Researcher: How does a nanobody grip a surface where hydrophobic side chains lie among acidic and basic ones, spread across helices and strands? The target is a PadR family transcriptional regulator from Eubacteriales.

Its sequence is: MKLPMRFRILTLIAKKDTLSDVDIFEALKSEYGTEGQYRKSEIIMHLHSLRAAGLLEDCAVSLNEKGDLQESFKLTDFGRSRLNLLPRDWRDKIGVSGGRLTA

The starting nanobody is: EVQLVESGGRLVRTGGSLRLSCAASGFTVSTYNMGWFRQAPGKEREVVAAILSRSGTAWHADFVKGRFTISRDNAKNTVYLQMNSLKPEDTAVYYCAADPEGSTIGVNSAAYWGQGTQVTVSS

The predicted pose of the binder on its target:
């Protein structure tokens, strides 16, 4: 089941603990790369929307190899709790074991 | 039209302080990534400090940590660089830059640049 891009971003960060906006853009290319919504501006908008909703927090700003700054994100405790709302196949893929507590 | 006007650069002695200002027009500073850059004679331009648009997160290069502080005044649409404990190696032209897209800003990605302000630190 293909997720809405906002939720796919959450699953990417959940598996890796932290990811930069550049890492997320590249990671989404194989699944979303032919879609009109696969644009840097859209992905950055989703990251900031998710932060404003309290699901993500920015955790670091660092200089990348190209000489540009990049911003990294991680899930908040609230954001991790929202992973329970994912379809079961996705919860299994990312290792979210919440069935007994959410039943 | 986007414009960035730096001011405040001057000659100071080692150990002195300066505050640089970057007055912006044509956009709201809180919606753009903003940065201070410098270029010393014979050297490549380098990022000194930045403040990111949506998070307001500030970043400072290691060579200025504890000495320089970037800040943003949204009411005045202005970005500042407070420079303390100045050293002769801080001598450079300092540039303000802005980037409306992306999550960050860099030497190669900044869309708009000011004309620069000269900072000279004498021994």
């Amino acid at each position: 089941m293909k997720l809405p891009m906002r939720f796919r971003i959450l699953t990417l960060i959940a598996k890796k603990d932290t990811l930069s906006d550049v890492d997320i853009f590249e990671a989404l290319k194989s699944e979303y790369g032919t879609e009109g919504q696969y644009r840097k501006s859209e992905i950055i908008m989703h990251l900031h929307s998710l932060r404003a909703a309290g699901l993500l927090e920015d955790c670091a700003v660092s200089l990348n190899e190209k000489g540009d700054l990049q911003e990294s994100f991680k899930l908040t405790d609230f954001g991790r709790s929202r992973l329970n709302l994912l379809p079961r196949d996705w919860r299994d893929k990312i290792g979210v074991s919440g069935g007994r507590l959410t039943a | 039209e986007v414009q960035l006007v730096e001011s405040g650069g001057r000659l100071v002695r080692t150990g002195g302080s300066l505050r640089l200002s970057c007055a912006a027009s044509g956009f709201t500073v809180s919606t753009y990534n903003m940065g201070w850059f410098r270029q010393a004679p014979g050297k490549e331009r380098e990022v000194v400090a930045a403040i990111l648009s949506r998070s307001g997160t500030a970043w400072h290069a290691d060579f200025v940590k504890g000495r320089f502080t970037i800040s943003r005044d949204n009411a005045k649409n202005t970005v500042y660089l407070q420079m303390n404990s100045l050293k002769p190696e801080d001598t450079a032209v300092y540039y303000c830059a802005a980037d409306p897209e992306g999550s960050t800003i860099g030497v190669n990605s900044a869309a708009y640049w000011g004309q620069g302000t000269q900072v000279t630190v004498s021994s």

Modeller: It has to cover the nonpolar patches while finding partners for the polar groups it takes out of water. All the structures and binding effects discussed here are computed, not measured. Numbering is sequential along each chain, with no antibody scheme.

Researcher: Does the variant with G106→A and S109→K, both in CDR3, weaken or strengthen association with the target?

Modeller: It is predicted to do neither. Binder A106 grazes target G67 and D68, as glycine does, while K109 gives up serine's hydrogen bond to D68 and finds no lasting partner. The starting design remains the incumbent, the best so far, on which the next variant is built.

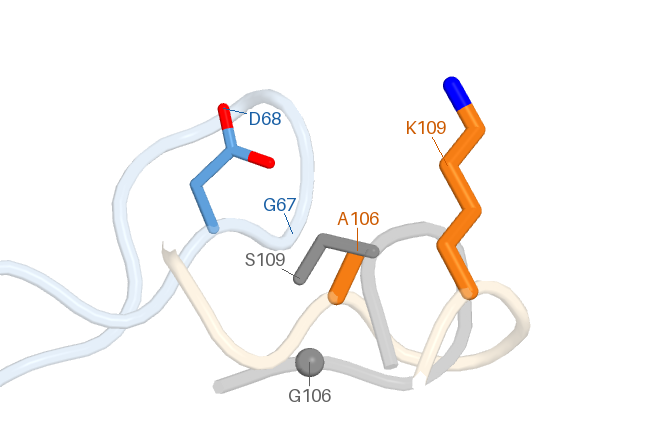
G106→A and S109→K are shown with old side chains gray, new ones orange, and target G67 and D68 blue. Dashes in these pictures mark polar contacts in a single prediction; only those that persist from model to model count as bonds in the text.

Researcher: What consequence do D99→N and S103→T in CDR3 have for binding?

Modeller: Predicted binding hardly changes, so the incumbent stays. Binder position 99 makes no stable contact either way, and T103 only brushes target I44, against which serine packs. Hydrogen bonds from binder S55 to target E71 and binder T57 to target D58 also disappear, without an evident net cost.

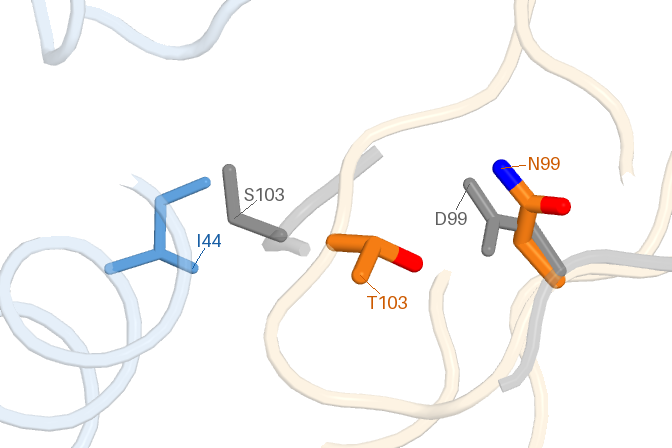
S103→T and D99→N appear with target I44, the old binder overlaid on the new pose.

Researcher: Is the CDR3 combination E101→R, G106→R and S109→L a gain of affinity?

Modeller: No, it reduces predicted affinity and is dropped. In the incumbent, E101 has no stable contact, G106 skims target G67 and D68, and S109 hydrogen-bonds to D68. The variant cannot be placed reliably on the target, so contacts cannot identify the cause.

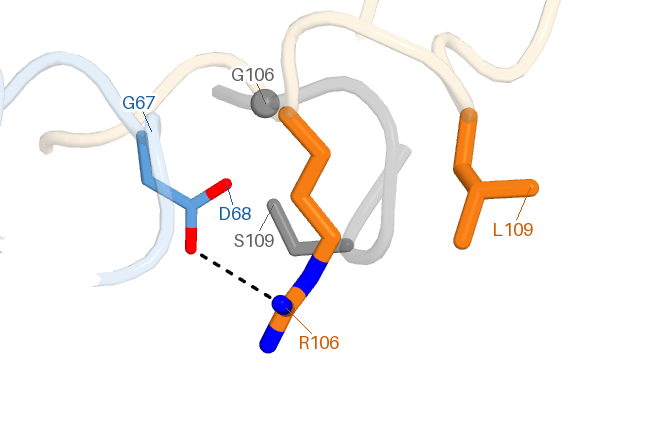
G106→R and S109→L are shown with target G67 and D68.

Researcher: Does S103→R alone weaken or strengthen association?

Modeller: Neither, in the prediction, and the incumbent stands. Despite its length, arginine only brushes target I44, where serine packs, and gains no charged partner.

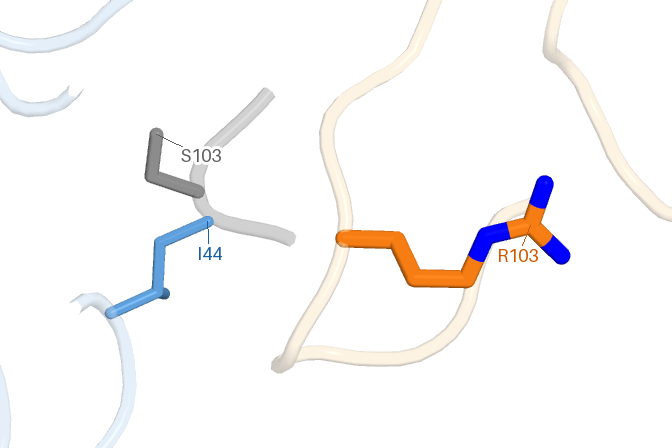
S103→R appears with target I44, the old binder overlaid on the new pose.

Researcher: What does L52→G in CDR2 do to binding?

Modeller: Binding is predicted to weaken, so leucine stays. Binder L52 rests against target V61 and E71 on the strands, whereas the glycine variant has no reliable placement. Removing the side chain probably costs that packing and may loosen the loop.

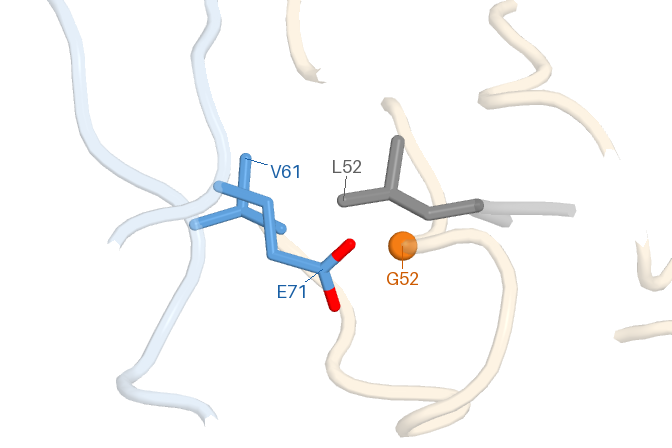
L52→G is shown with target V61 and E71.

Researcher: Is T57→R in CDR2 a gain-of-affinity mutation?

Modeller: Yes, predicted affinity improves, and this variant becomes the incumbent. Threonine hydrogen-bonds to target D58 and lies against V61. Arginine packs against both, hydrogen-bonds to the D58 backbone and forms a salt bridge with its side chain. A long nonpolar stem with a positive tip seems well suited to an acid beside a hydrophobic patch.

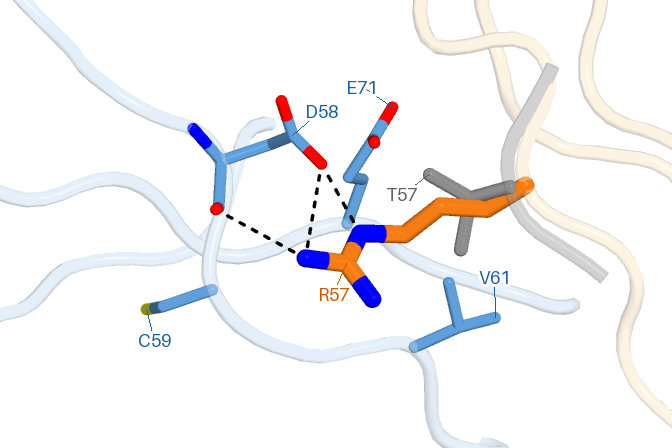
T57→R is shown with target D58, C59, V61 and E71.

Researcher: Does pairing R54→S in CDR2 with S103→T weaken or strengthen association?

Modeller: Modelled association is about the same, so neither mutation is kept. Binder S54 retains arginine's packing against target H48 and adds hydrogen bonds to H48 and R51, while binder position 103 still grazes target I44. The new bonds may merely replace bonds to water.

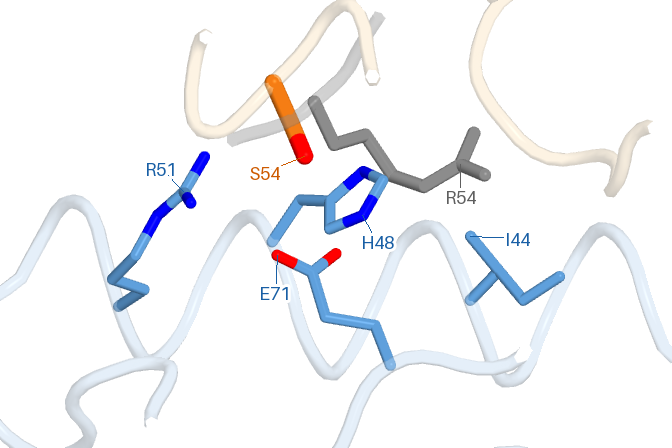
R54→S is shown with target I44, H48, R51 and E71.

Researcher: What consequence do R54→L and the CDR3 mutation T104→N have?

Modeller: Predicted binding becomes much stronger, and both join the incumbent. Binder L54 packs against target M45 as well as H48, with a backbone hydrogen bond to R51. Where binder T104 makes only glancing contacts, N104 hydrogen-bonds to target D21, K40 and the L69 backbone. Binder R57 also gains a salt bridge to target E71. An amide both donates and accepts hydrogen bonds, which plausibly suits this polar spot, but the two mutations' contributions cannot be separated here.

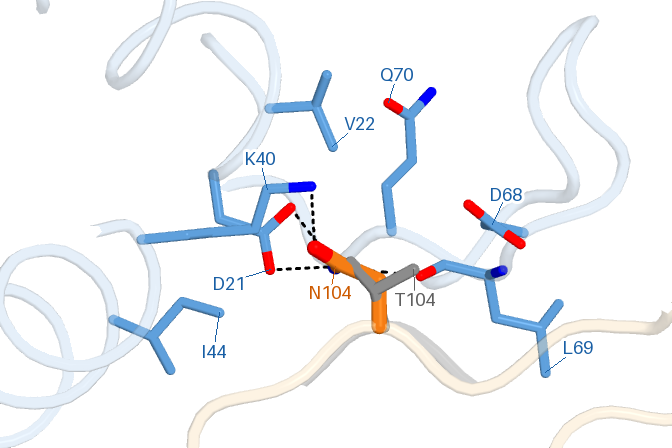
T104→N is shown among target residues including D21, K40 and L69.

Researcher: Is A50→L with S55→K, both in CDR2, a gain of affinity?

Modeller: No, computed affinity falls sharply, and the incumbent stays. Binder L50 packs against target L69, which alanine scarcely reaches. K55 trades serine's hydrogen bond to target E71 for a salt bridge to D58, but sits close to the target's positive R51. Binder L54 loses its contacts with target M45 and R51, and framework V47 leaves target L63. Charge repulsion, crowding or both may outweigh the new contacts.

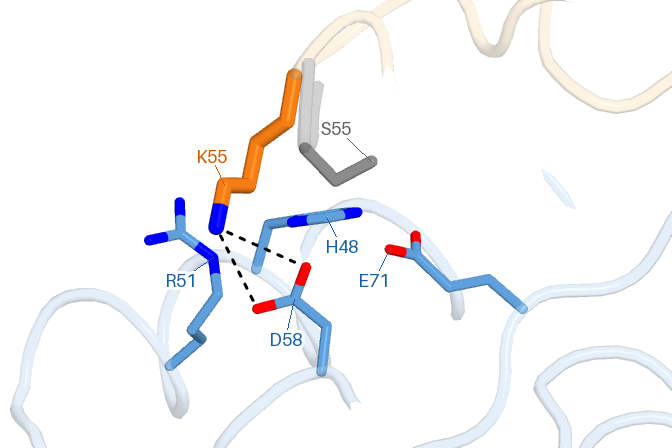
S55→K is shown with target H48, R51, D58 and E71.

Researcher: Do L54→R, S103→T and N104→T together weaken or strengthen association?

Modeller: They greatly weaken it in the prediction and are discarded. Binder R54 keeps target H48 and R51 but loses M45, T103 still just brushes target I44, and T104 lacks asparagine's hydrogen bonds. Since S103→T appears in earlier neutral variants, the reversions at 54 and 104 are the likelier cause.

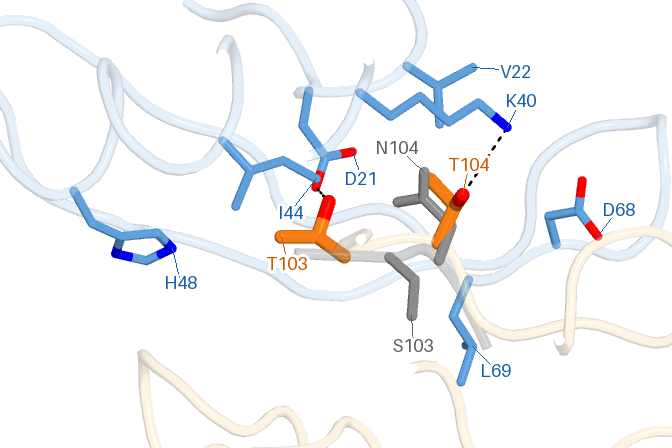
N104→T and S103→T appear with target residues including D21, K40, I44 and L69.

Researcher: What happens to binding with R57→I, G102→Y in CDR3, and N104→T?

Modeller: It is expected to weaken, so none is kept. Binder I57 still lies against target D58 and V61, but without the salt bridges or backbone hydrogen bond, and T104 again loses asparagine's bonds. Binder Y102 reaches target M45, unlike glycine, while L54 loses that contact. The new packing apparently cannot offset the polar losses.

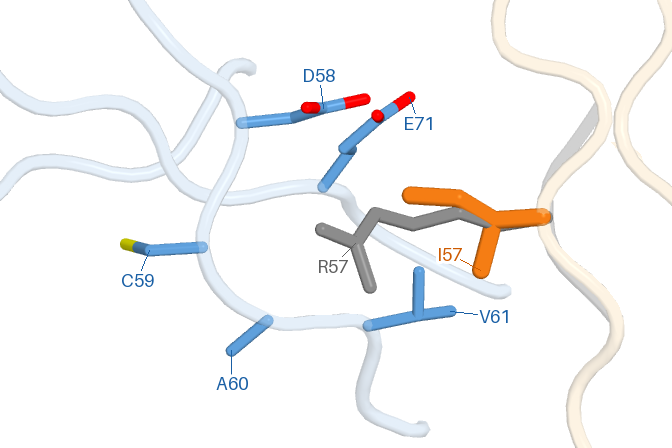
R57→I is shown with target D58, C59, A60, V61 and E71.

Researcher: Do L54→Q, R57→M and the CDR3 mutation I105→V bring a gain of affinity?

Modeller: No, predicted affinity drops steeply, and the incumbent holds. Binder Q54 hydrogen-bonds to target H48 but loses M45 and R51. M57 keeps some strand packing without arginine's polar bonds, and V105 loses the backbone pairing with target L69. Binder N104 and S109 also lose hydrogen bonds to target D21 and D68, respectively, so the damage may be spread across both loops.

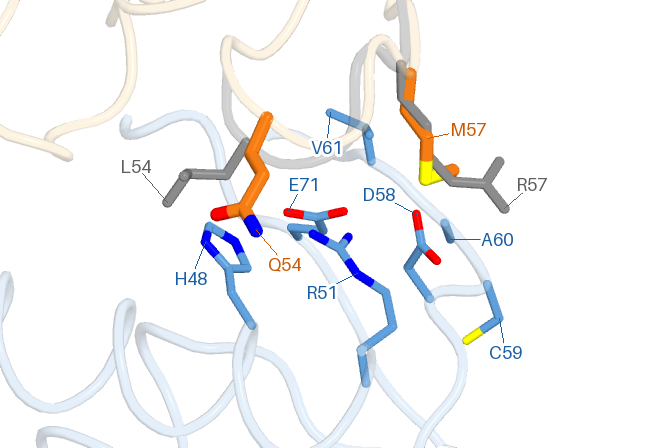
R57→M and L54→Q appear with target residues including H48, R51, D58 and V61.

Researcher: Does the variant with L52→M and N104→T weaken or strengthen association?

Modeller: It markedly weakens modelled association and is set aside. Binder M52 keeps target V61 but loses E71, while T104 packs against target L69 and Q70 in place of asparagine's hydrogen bonds. Packing also rearranges elsewhere. Every variant that restores T104 fares worse, which is suggestive, though each carries other mutations.

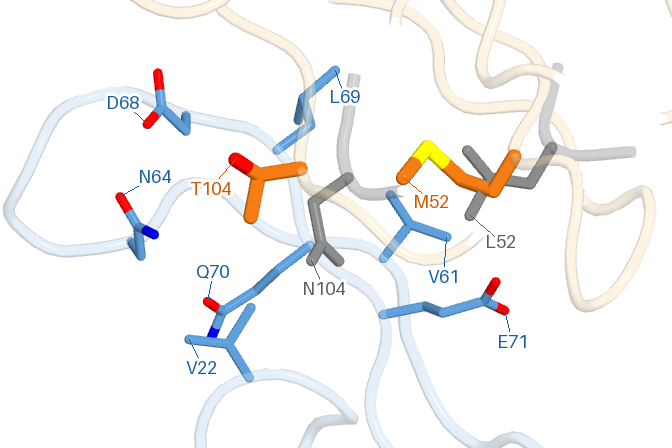
N104→T and L52→M appear with target residues including V61, L69, Q70 and E71.

Researcher: What consequence does N104→F have by itself?

Modeller: Predicted binding becomes much weaker, so asparagine stays. The phenyl ring cannot hydrogen-bond to target D21, K40 or the L69 backbone, and it only skims D68 and L69. This variant isolates binder position 104 and suggests that a compact polar group serves it better than hydrophobic bulk.

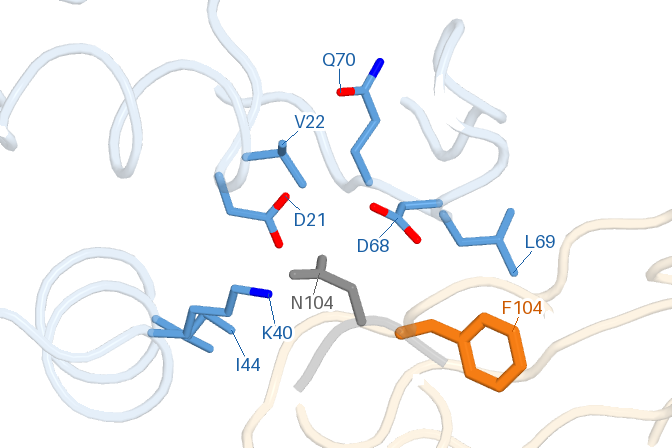
N104→F is shown among target residues including D21, K40, D68 and L69.

Researcher: Is W59→N in CDR2 with N104→K a gain of affinity?

Modeller: No, computed affinity is far lower, and both are dropped. Binder W59 spans target V61, L63 and L69, whereas N59 reaches only V61. Binder K104 exchanges asparagine's hydrogen bonds for a salt bridge to target D68 and packing against D68 and Q70. The nanobody shifts, and its R57 loses the bond to the target D58 backbone. A new charge pair seems a poor replacement for all that.

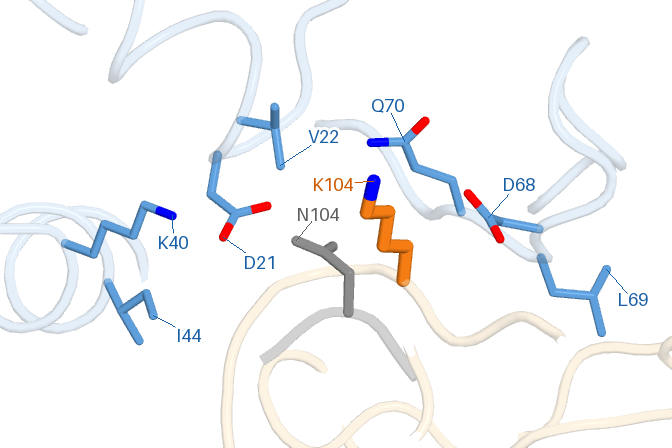
N104→K is shown among target residues including D21, K40, D68 and Q70.

Researcher: Do S53→A in CDR2 and E101→P and G102→T in CDR3 weaken or strengthen association?

Modeller: They are predicted to strengthen it, and all three enter the incumbent. Binder position 53 has no stable contact either way, and P101 newly brushes target I44. Where glycine only grazes the helix, T102 packs against target S41, I44 and M45. That fit may help, and proline may stiffen the loop, but no mutation is isolated. The gain comes despite binder L54 losing target M45 and binder N104 losing its bond to target K40.

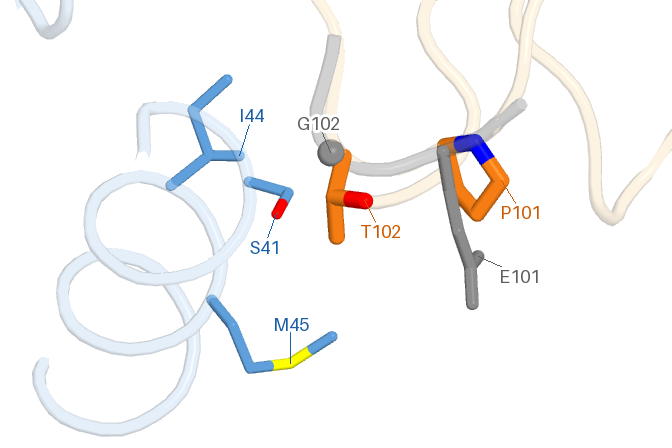
G102→T and E101→P are shown with target S41, I44 and M45.

Researcher: Which design is best overall?

Modeller: The one carrying S53→A, R54→L, T57→R, E101→P, G102→T and T104→N. It is predicted to bind far better than the start, and its interface is modelled with confidence.

Its sequence is: EVQLVESGGRLVRTGGSLRLSCAASGFTVSTYNMGWFRQAPGKEREVVAAILALSGRAWHADFVKGRFTISRDNAKNTVYLQMNSLKPEDTAVYYCAADPPTSNIGVNSAAYWGQGTQVTVSS

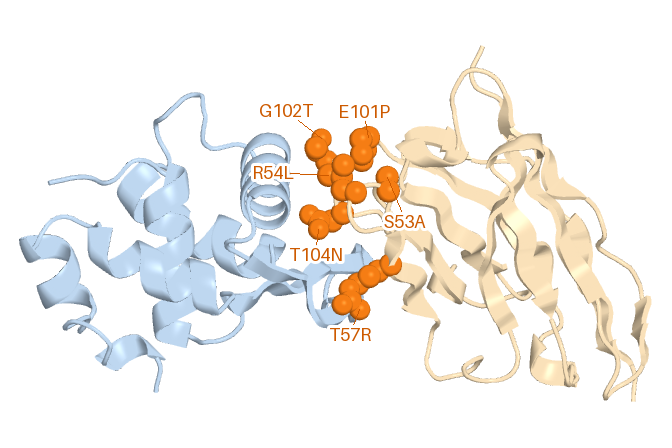
The whole complex shows the target in pale blue and the binder in pale orange, with side chains that differ from the start as orange spheres.

Researcher: What does this target want from a binder?

Modeller: On the strands, the predictions favor hydrophobic cover bordered by partners for the acids. Binder L52 and the broad ring of W59 cover target V61, with W59 extending to L63 and L69. A long, positive R57 pairs with target D58 and E71, and a small, polar S55 also bonds to E71. Binder I105 and V107 pair their backbones with target L69 and G67, while S109's bond to target D68 looks more dispensable.

Toward the helices, they favor an amide at binder 104, linking target D21 to the L69 backbone. Binder L54 against target H48 and binder T102 against target S41, I44 and M45 complete the surface, though each is supported only in combination.

They disfavor stripping the side chain from binder 52 or putting phenylalanine at 104. With less certainty, because the mutations come in groups, they also argue against threonine or lysine at 104, an uncharged 57, a small 59, and lysine at 55 beside target R51.